The starting design is a 93-residue minibinder that lays its third and fourth helices against a ricin B lectin domain-containing protein from Lepista nuda.

Target: MSFTGNTLQNASSKLYTDVYGNFFEPGTKIVTYTLNEAPVGTMNQQWRIIPMMTGRNLFVIQSVSTGLYAVVDGTPDINKGIVTGLAPMEWEINTFSGPVSYNIVINVPNTDLFWDVTSSELFTQIILSKKADVPSQMWTPRPTLPSP

Starting design: SDEDREAIEELAERMRAADSLSAFLRLADEAIDVVKRIVKDPAFLEALENYVAEIKEQYGGGDDDDDDDGVSDVTLRLYIHIFVQALKIIKAQ

The predicted pose of the binder on its target:
Amino acid sequence: MSFTGNTLQNASSKLYTDVYGNFFEPGTKIVTYTLNEAPVGTMNQQWRIIPMMTGRNLFVIQSVSTGLYAVVDGTPDINKGIVTGLAPMEWEINTFSGPVSYNIVINVPNTDLFWDVTSSELFTQIILSKKADVPSQMWTPRPTLPSP
Amino acid sequence: SDEDREAIEELAERMRAADSLSAFLRLADEAIDVVKRIVKDPAFLEALENYVAEIKEQYGGGDDDDDDDGVSDVTLRLYIHIFVQALKIIKAQ
Repeated sequence: MSFTGNTLQNASSKLYTDVYGNFFEPGTKIVTYTLNEAPVGTMNQQWRIIPMMTGRNLFVIQSVSTGLYAVVDGTPDINKGIVTGLAPMEWEINTFSGPVSYNIVINVPNTDLFWDVTSSELFTQIILSKKADVPSQMWTPRPTLPSP
Repeated sequence: SDEDREAIEELAERMRAADSLSAFLRLADEAIDVVKRIVKDPAFLEALENYVAEIKEQYGGGDDDDDDDGVSDVTLRLYIHIFVQALKIIKAQ
């Protein structure tokens, strides 16, 4: 992707998807946190959302900072956490648009297991929850750009 | 200029209404030409140009537009959303 990546802002907490501690080890938690300020940088909060040609609405989600992928920690199920992984996982992404907002929802393909943040506390890990069509399961992609 | 910012807003609206990748990419090229008149930072311009170029490269030069089933509607909407958000940064200046 030509941009440095996209942040993903949770529609409920307004916090941003973040590779915890900017650690490069596979298995690192993917959490929500405030948007990093310019000297620290947002690299561990930037994601490449890469469409797959293998199926409609399938994507891999790659950390710009680590090159690792957002994957489920273990077998997909309710309350399983999202972590970084060496091998990509395909995610189903659908859009949810309104006149004033643009959101995506992200789920394990062919399931009702959706990315969710159950708390607005900093460093809350993203988990899989049953589809609920609520803002905690909705994310706004925002490009990260140099200043004009 | 105010005229250039208004042109960007009009192009963004037309992008949101685009029903094909080729229609979006033509509008994005036009928008980049307007942005060049407003923005002096080469890094911002390069980011926009690279974004469009990468999409064109992924989809075979950008003009395989007999409703290319290689681009899903979700992917098209996502590309449009991201580019329009980038244009809004200019308006906020």

Helix 3 touches target Ser2, Phe3, Met53 and the tail from Leu145 to Pro148. Helix 4 crosses the target's strands at Pro51, Phe59, Tyr102, Pro141 and Pro143. All structures and changes in binding here are computed, not measured. Each trial makes replacements in the template, the best binder design so far.

## Trial 1

Binder Val39 and Gln93 touch target Pro148, and Ala43 touches target Pro146. What do Val39Trp, Ala43Ile and Gln93Lys do?

Result: The variant ranks lower. It has no reliable pose, so contacts cannot explain why.

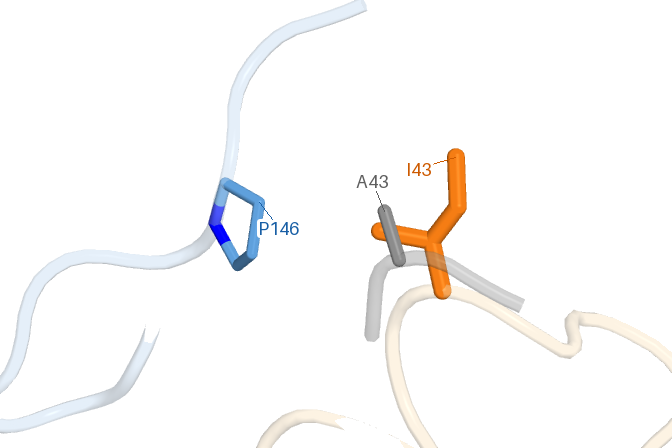
Ala43Ile beside target Pro146, with the old side chain gray, the new one orange and the target blue. Each close-up shows one of several predicted models, with close polar atoms joined by dashes; the text goes by what most predictions agree on, which may be fewer bonds.

## Trial 2

What follows from Asn50Thr, Thr75Phe and Ala86Trp, where the old residues meet target Ser2, Pro51 and Phe3, respectively?

Result: It underperforms in silico, and its placement is uncertain. The added aromatic rings may be too bulky.

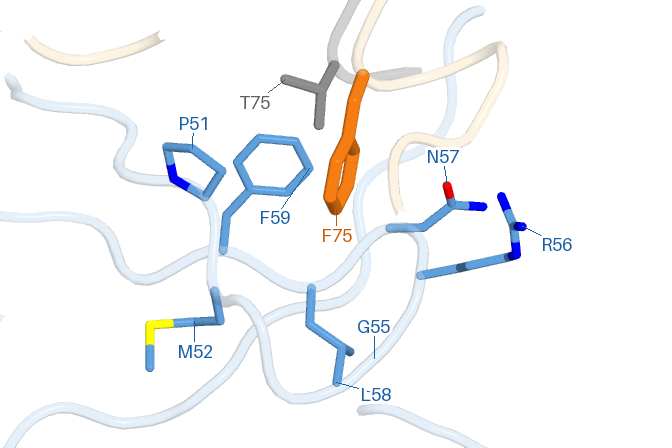
Thr75Phe near target Pro51, Asn57 and Phe59.

## Trial 3

Binder Ile82 sits against target Phe3, Asn6 and Pro143, and Ala86 shares Phe3. How do Ile82Leu and Ala86Arg fare?

Result: This is a poorer predicted binder, with no dependable pose. Arginine, like tryptophan, may overfill alanine's space.

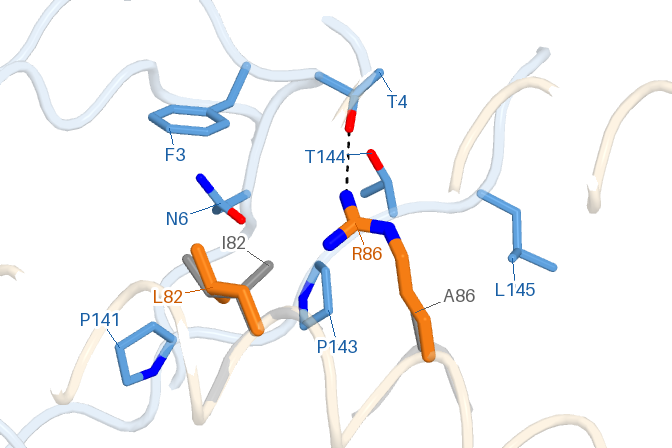
Ile82Leu and Ala86Arg near target Phe3, Asn6 and Pro143.

## Trial 4

Binder Tyr59 touches target Met53, and Val74 touches target Asn57 and Phe59. His81 meets target Tyr102 and hydrogen-bonds to the Pro141 backbone. What about Tyr59Phe, Val74Pro and His81Phe?

Result: The design ranks far lower and cannot be placed confidently. Phenylalanine lacks histidine's hydrogen-bonding nitrogens, and proline may disturb the helix.

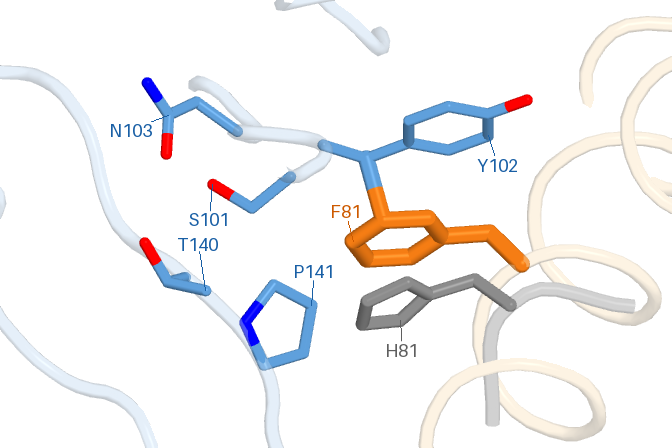
His81Phe beside target Tyr102 and Pro141.

## Trial 5

Binder Asn50 rests on target Ser2, while Tyr79 grazes target Pro51. What comes of Asn50Asp and Tyr79His?

Result: The pair underperforms in silico. With the pose uncertain, the cause stays open.

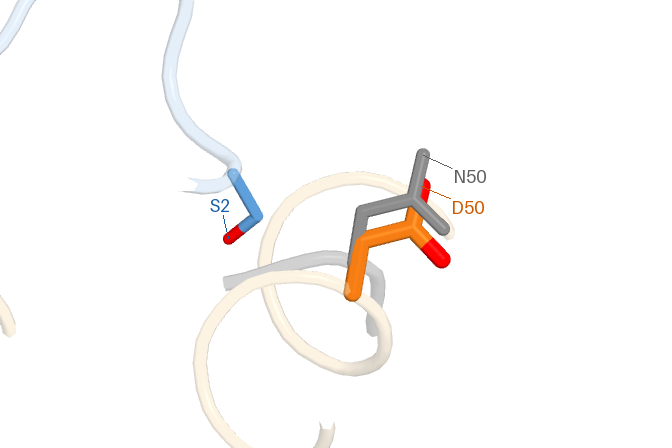
Asn50Asp beside target Ser2.

## Trial 6

How do Asn50Arg and Ile82Val compare, given that Asn50 meets target Ser2, and Ile82 target Phe3, Asn6 and Pro143?

Result: The ranking is about level, and the template stays. Arg50 only brushes Ser2, while Val82 keeps Phe3 and Pro143 but loses Asn6. Valine may preserve enough of isoleucine's branched shape.

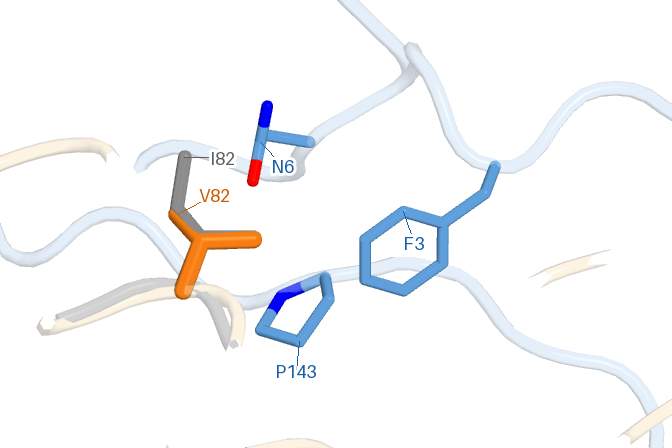
Ile82Val with target Phe3, Asn6 and Pro143.

## Trial 7

Binder Val74 lies against target Asn57 and Phe59, and Gln85 against target Pro143. What happens with Val74Asp and Gln85Glu?

Result: The variant is a far better predicted binder and becomes the template. Asp74 shifts to target Asn94 and Thr95, polar neighbors that plausibly suit it, while Glu85 stays on Pro143. Binder Thr75 gains a hydrogen bond to target Asn57, and Leu78 reaches target Tyr102, though some contacts with target Ser2 and Pro148 disappear. Neither replacement can be credited alone.

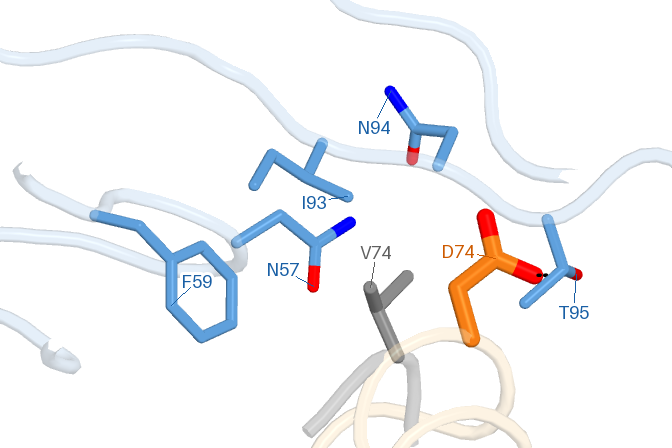
Val74Asp among target Asn57, Phe59, Asn94 and Thr95.

## Trial 8

Binder Tyr51 touches target Met1 and Phe3, and His81 target Tyr102 and Pro141. What do Tyr51Trp and His81Trp bring?

Result: It ranks much lower. Trp51 loses Met1, and Trp81 keeps the hydrogen bond to Pro141's backbone but stops packing there. The larger rings may fit less closely.

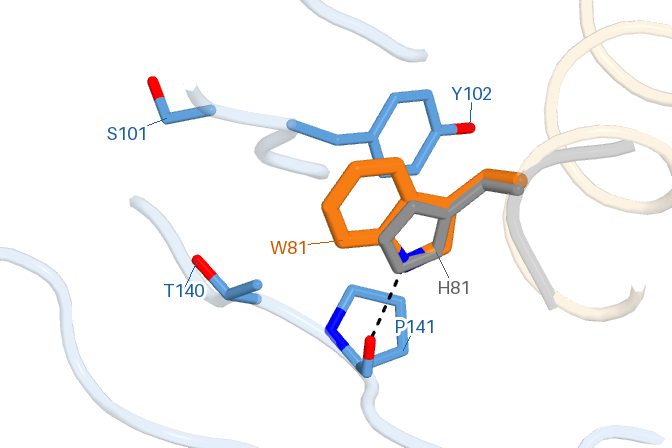
His81Trp beside target Tyr102 and Pro141.

## Trial 9

Binder Glu54 contacts target Phe3, and Gln58 target Pro51. How do Glu54Asp and Gln58Thr perform?

Result: Together they outperform the template in silico and are kept. Asp54 moves to target Ser2, and Thr58 touches target Met53 as well as Pro51. Threonine's methyl group may suit that nonpolar patch.

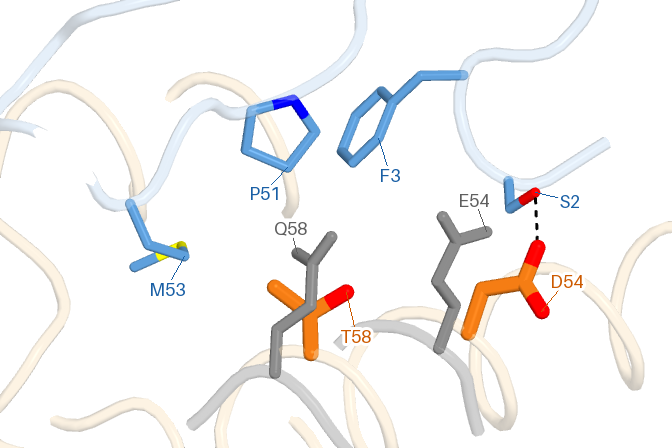
Gln58Thr and Glu54Asp with target Ser2, Phe3, Pro51 and Met53.

## Trial 10

Binder Asp74 nestles against target Asn94 and hydrogen-bonds with Thr95, while Glu85 touches target Pro143. What is the effect of Asp74Ser and Glu85Thr?

Result: A much poorer predicted binder emerges. Ser74 retains only a hydrogen bond to the Thr95 backbone, and Thr85 adds target Arg142. Serine may be too small to stand in for aspartate.

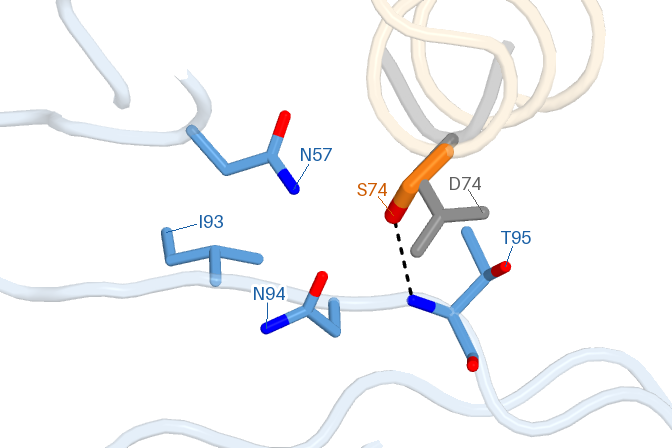
Asp74Ser near target Asn94 and Thr95.

## Trial 11

In a binder loop, Val71 skims target Arg56 and Ser72 hydrogen-bonds to target Asn57. What do Val71Trp and Ser72Asp change?

Result: The design underperforms badly in silico. Trp71 scarcely reaches target Met53, and Asp72 bonds to the Asn57 backbone. Binder Asp74 loses target Asn94 and a hydrogen bond to the Thr95 backbone, suggesting that the altered loop unseats it.

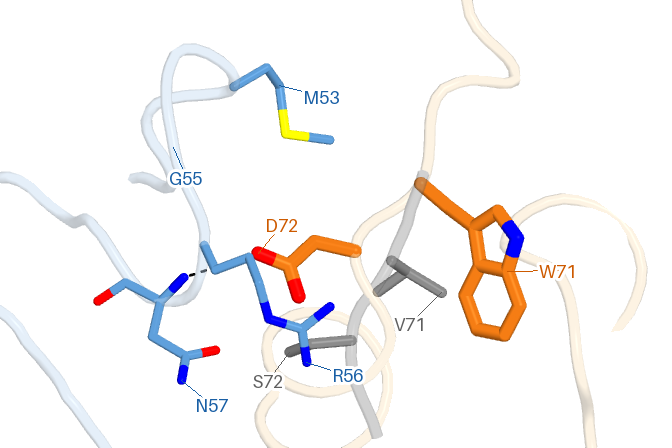
Ser72Asp and Val71Trp near target Met53, Arg56 and Asn57.

## Trial 12

Binder Ala43 meets target Pro146, and Tyr79 lightly touches target Phe3, Pro51 and Phe59. Where do Ala43Asp and Tyr79Leu rank?

Result: Lower than the template. Asp43 still meets Pro146, Leu79 has no lasting contact, and binder Ile82 loses target Pro143. Tyrosine's light contacts may matter, or a charge may suit the proline poorly.

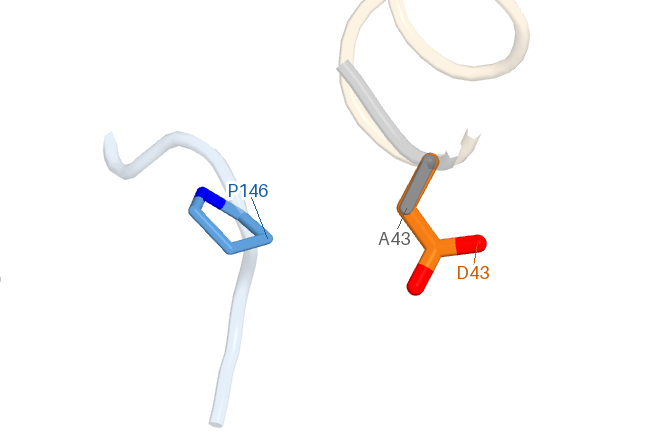
Ala43Asp beside target Pro146.

## Trial 13

Along the target's tail, binder Asp41 grazes Pro148, Phe44 covers Leu145 and Pro146, and Ala47 brushes Leu145. What about Asp41Tyr, Phe44Trp and Ala47Thr?

Result: This better predicted binder becomes the template. Tyr41 packs against Pro148 and Thr47 against Leu145. Trp44 spans all three tail residues and hydrogen-bonds to the Pro146 backbone. Aromatic rings stack well on prolines, which may explain the shared gain.

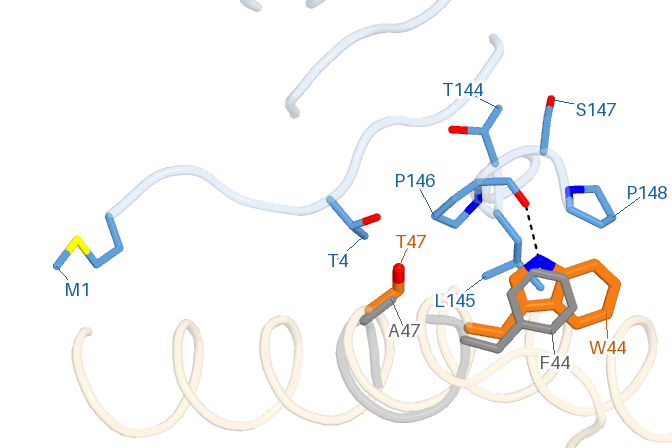
Phe44Trp and Ala47Thr with target Leu145, Pro146 and Pro148.

## Trial 14

Binder Asp74 holds target Asn94 and Thr95. Leu78 packs against target Phe59 and Tyr102, its backbone hydrogen-bonding to the latter. How do Asp74Glu and Leu78Ala fare?

Result: The variant ranks far lower, with no trustworthy pose. Glutamate may overreach, and alanine may leave a gap beside the aromatic rings.

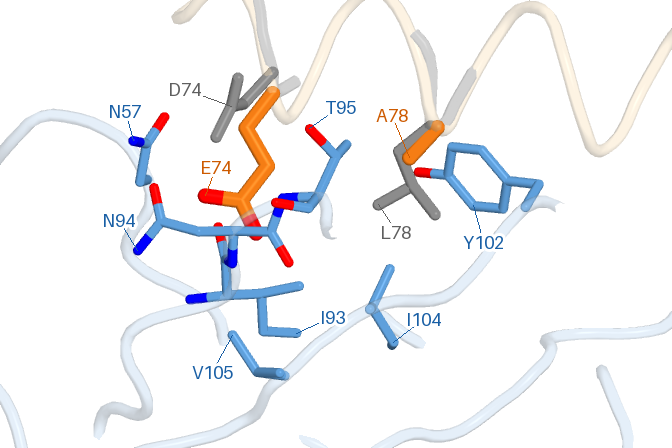
Leu78Ala and Asp74Glu, overlaid on the template's pose, near target Asn94, Thr95 and Tyr102.

## Trial 15

Binder Ala43 touches target Pro146, and Ile82 target Asn6 and Pro143. What follows from Ala43Ile and Ile82His?

Result: It is a far poorer predicted binder, and its position is unresolved. A polar ring may fit badly where isoleucine and valine are accommodated, though Ala43Ile could also contribute.

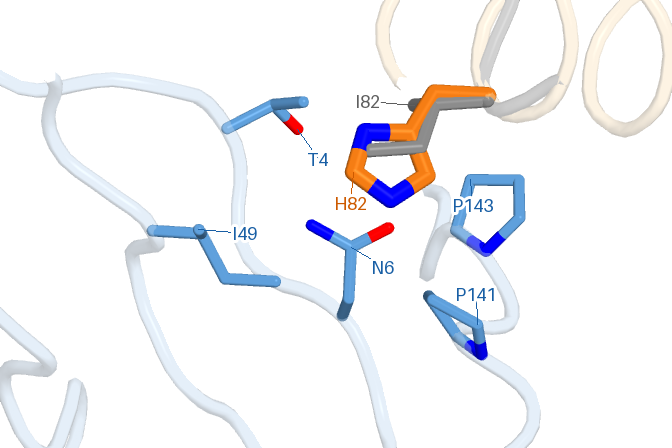
Ile82His, overlaid on the template's pose, near target Asn6 and Pro143.

## Trial 16

Binder Asp74 hydrogen-bonds to target Thr95, and His81 to the backbone of target Pro141. What do Asp74Val and His81Asp do?

Result: They underperform by a wide margin in silico. Val74 touches target Asn57, Phe59, Ile93 and Asn94, while Asp81 keeps only target Tyr102. Both positions lose their hydrogen bonds, which probably outweighs a new salt bridge from binder Glu85 to target Arg142.

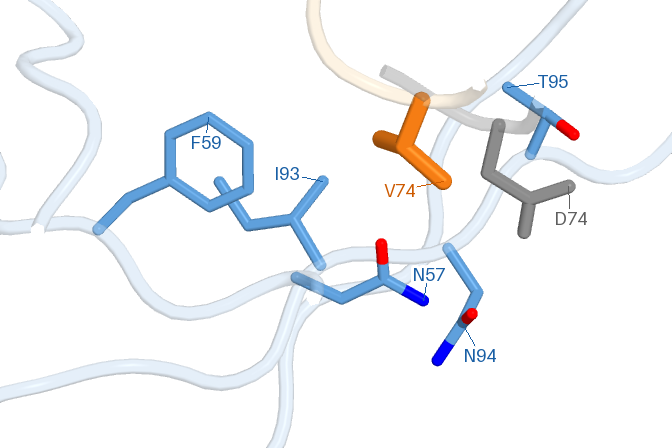
Asp74Val among target Asn57, Phe59, Asn94 and Thr95.

## What the predictions favor

The best design comes from trial 13 and is a far better predicted binder than the start. It carries Asp41Tyr, Phe44Trp, Ala47Thr, Glu54Asp, Gln58Thr, Val74Asp and Gln85Glu.

Final design: SDEDREAIEELAERMRAADSLSAFLRLADEAIDVVKRIVKYPAWLETLENYVADIKETYGGGDDDDDDDGVSDDTLRLYIHIFVEALKIIKAQ

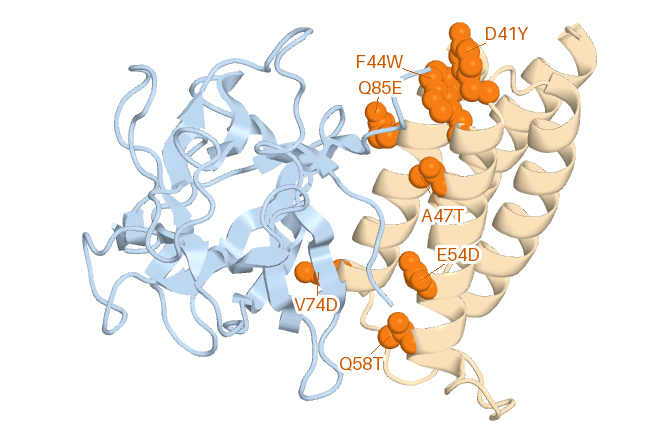
The final complex, with the target pale blue, the binder pale orange and the changed side chains as orange spheres.

Replacements always come in groups, so single-position preferences are inferences. On helix 4, the predictions favor a short acidic Asp74 hydrogen-bonding to target Thr95, with binder Ser72 and Thr75 holding target Asn57. They favor hydrophobic Leu78 against target Phe59 and Tyr102, His81 for both packing and hydrogen bonding at target Pro141, and branched Ile82 or Val82 beside Glu85 at target Pro143.

Around helix 3, they favor aromatic Tyr41 and Trp44 with compact Thr47 along the target's proline-rich tail, Tyr51 and Asp54 by target Phe3, and Thr58 at target Pro51 and Met53.

They argue against enlarging binder Ala43 or Ala86, replacing Asp74, His81 or Tyr79, shrinking Leu78, and adding bulk and charge to the loop at Val71 and Ser72.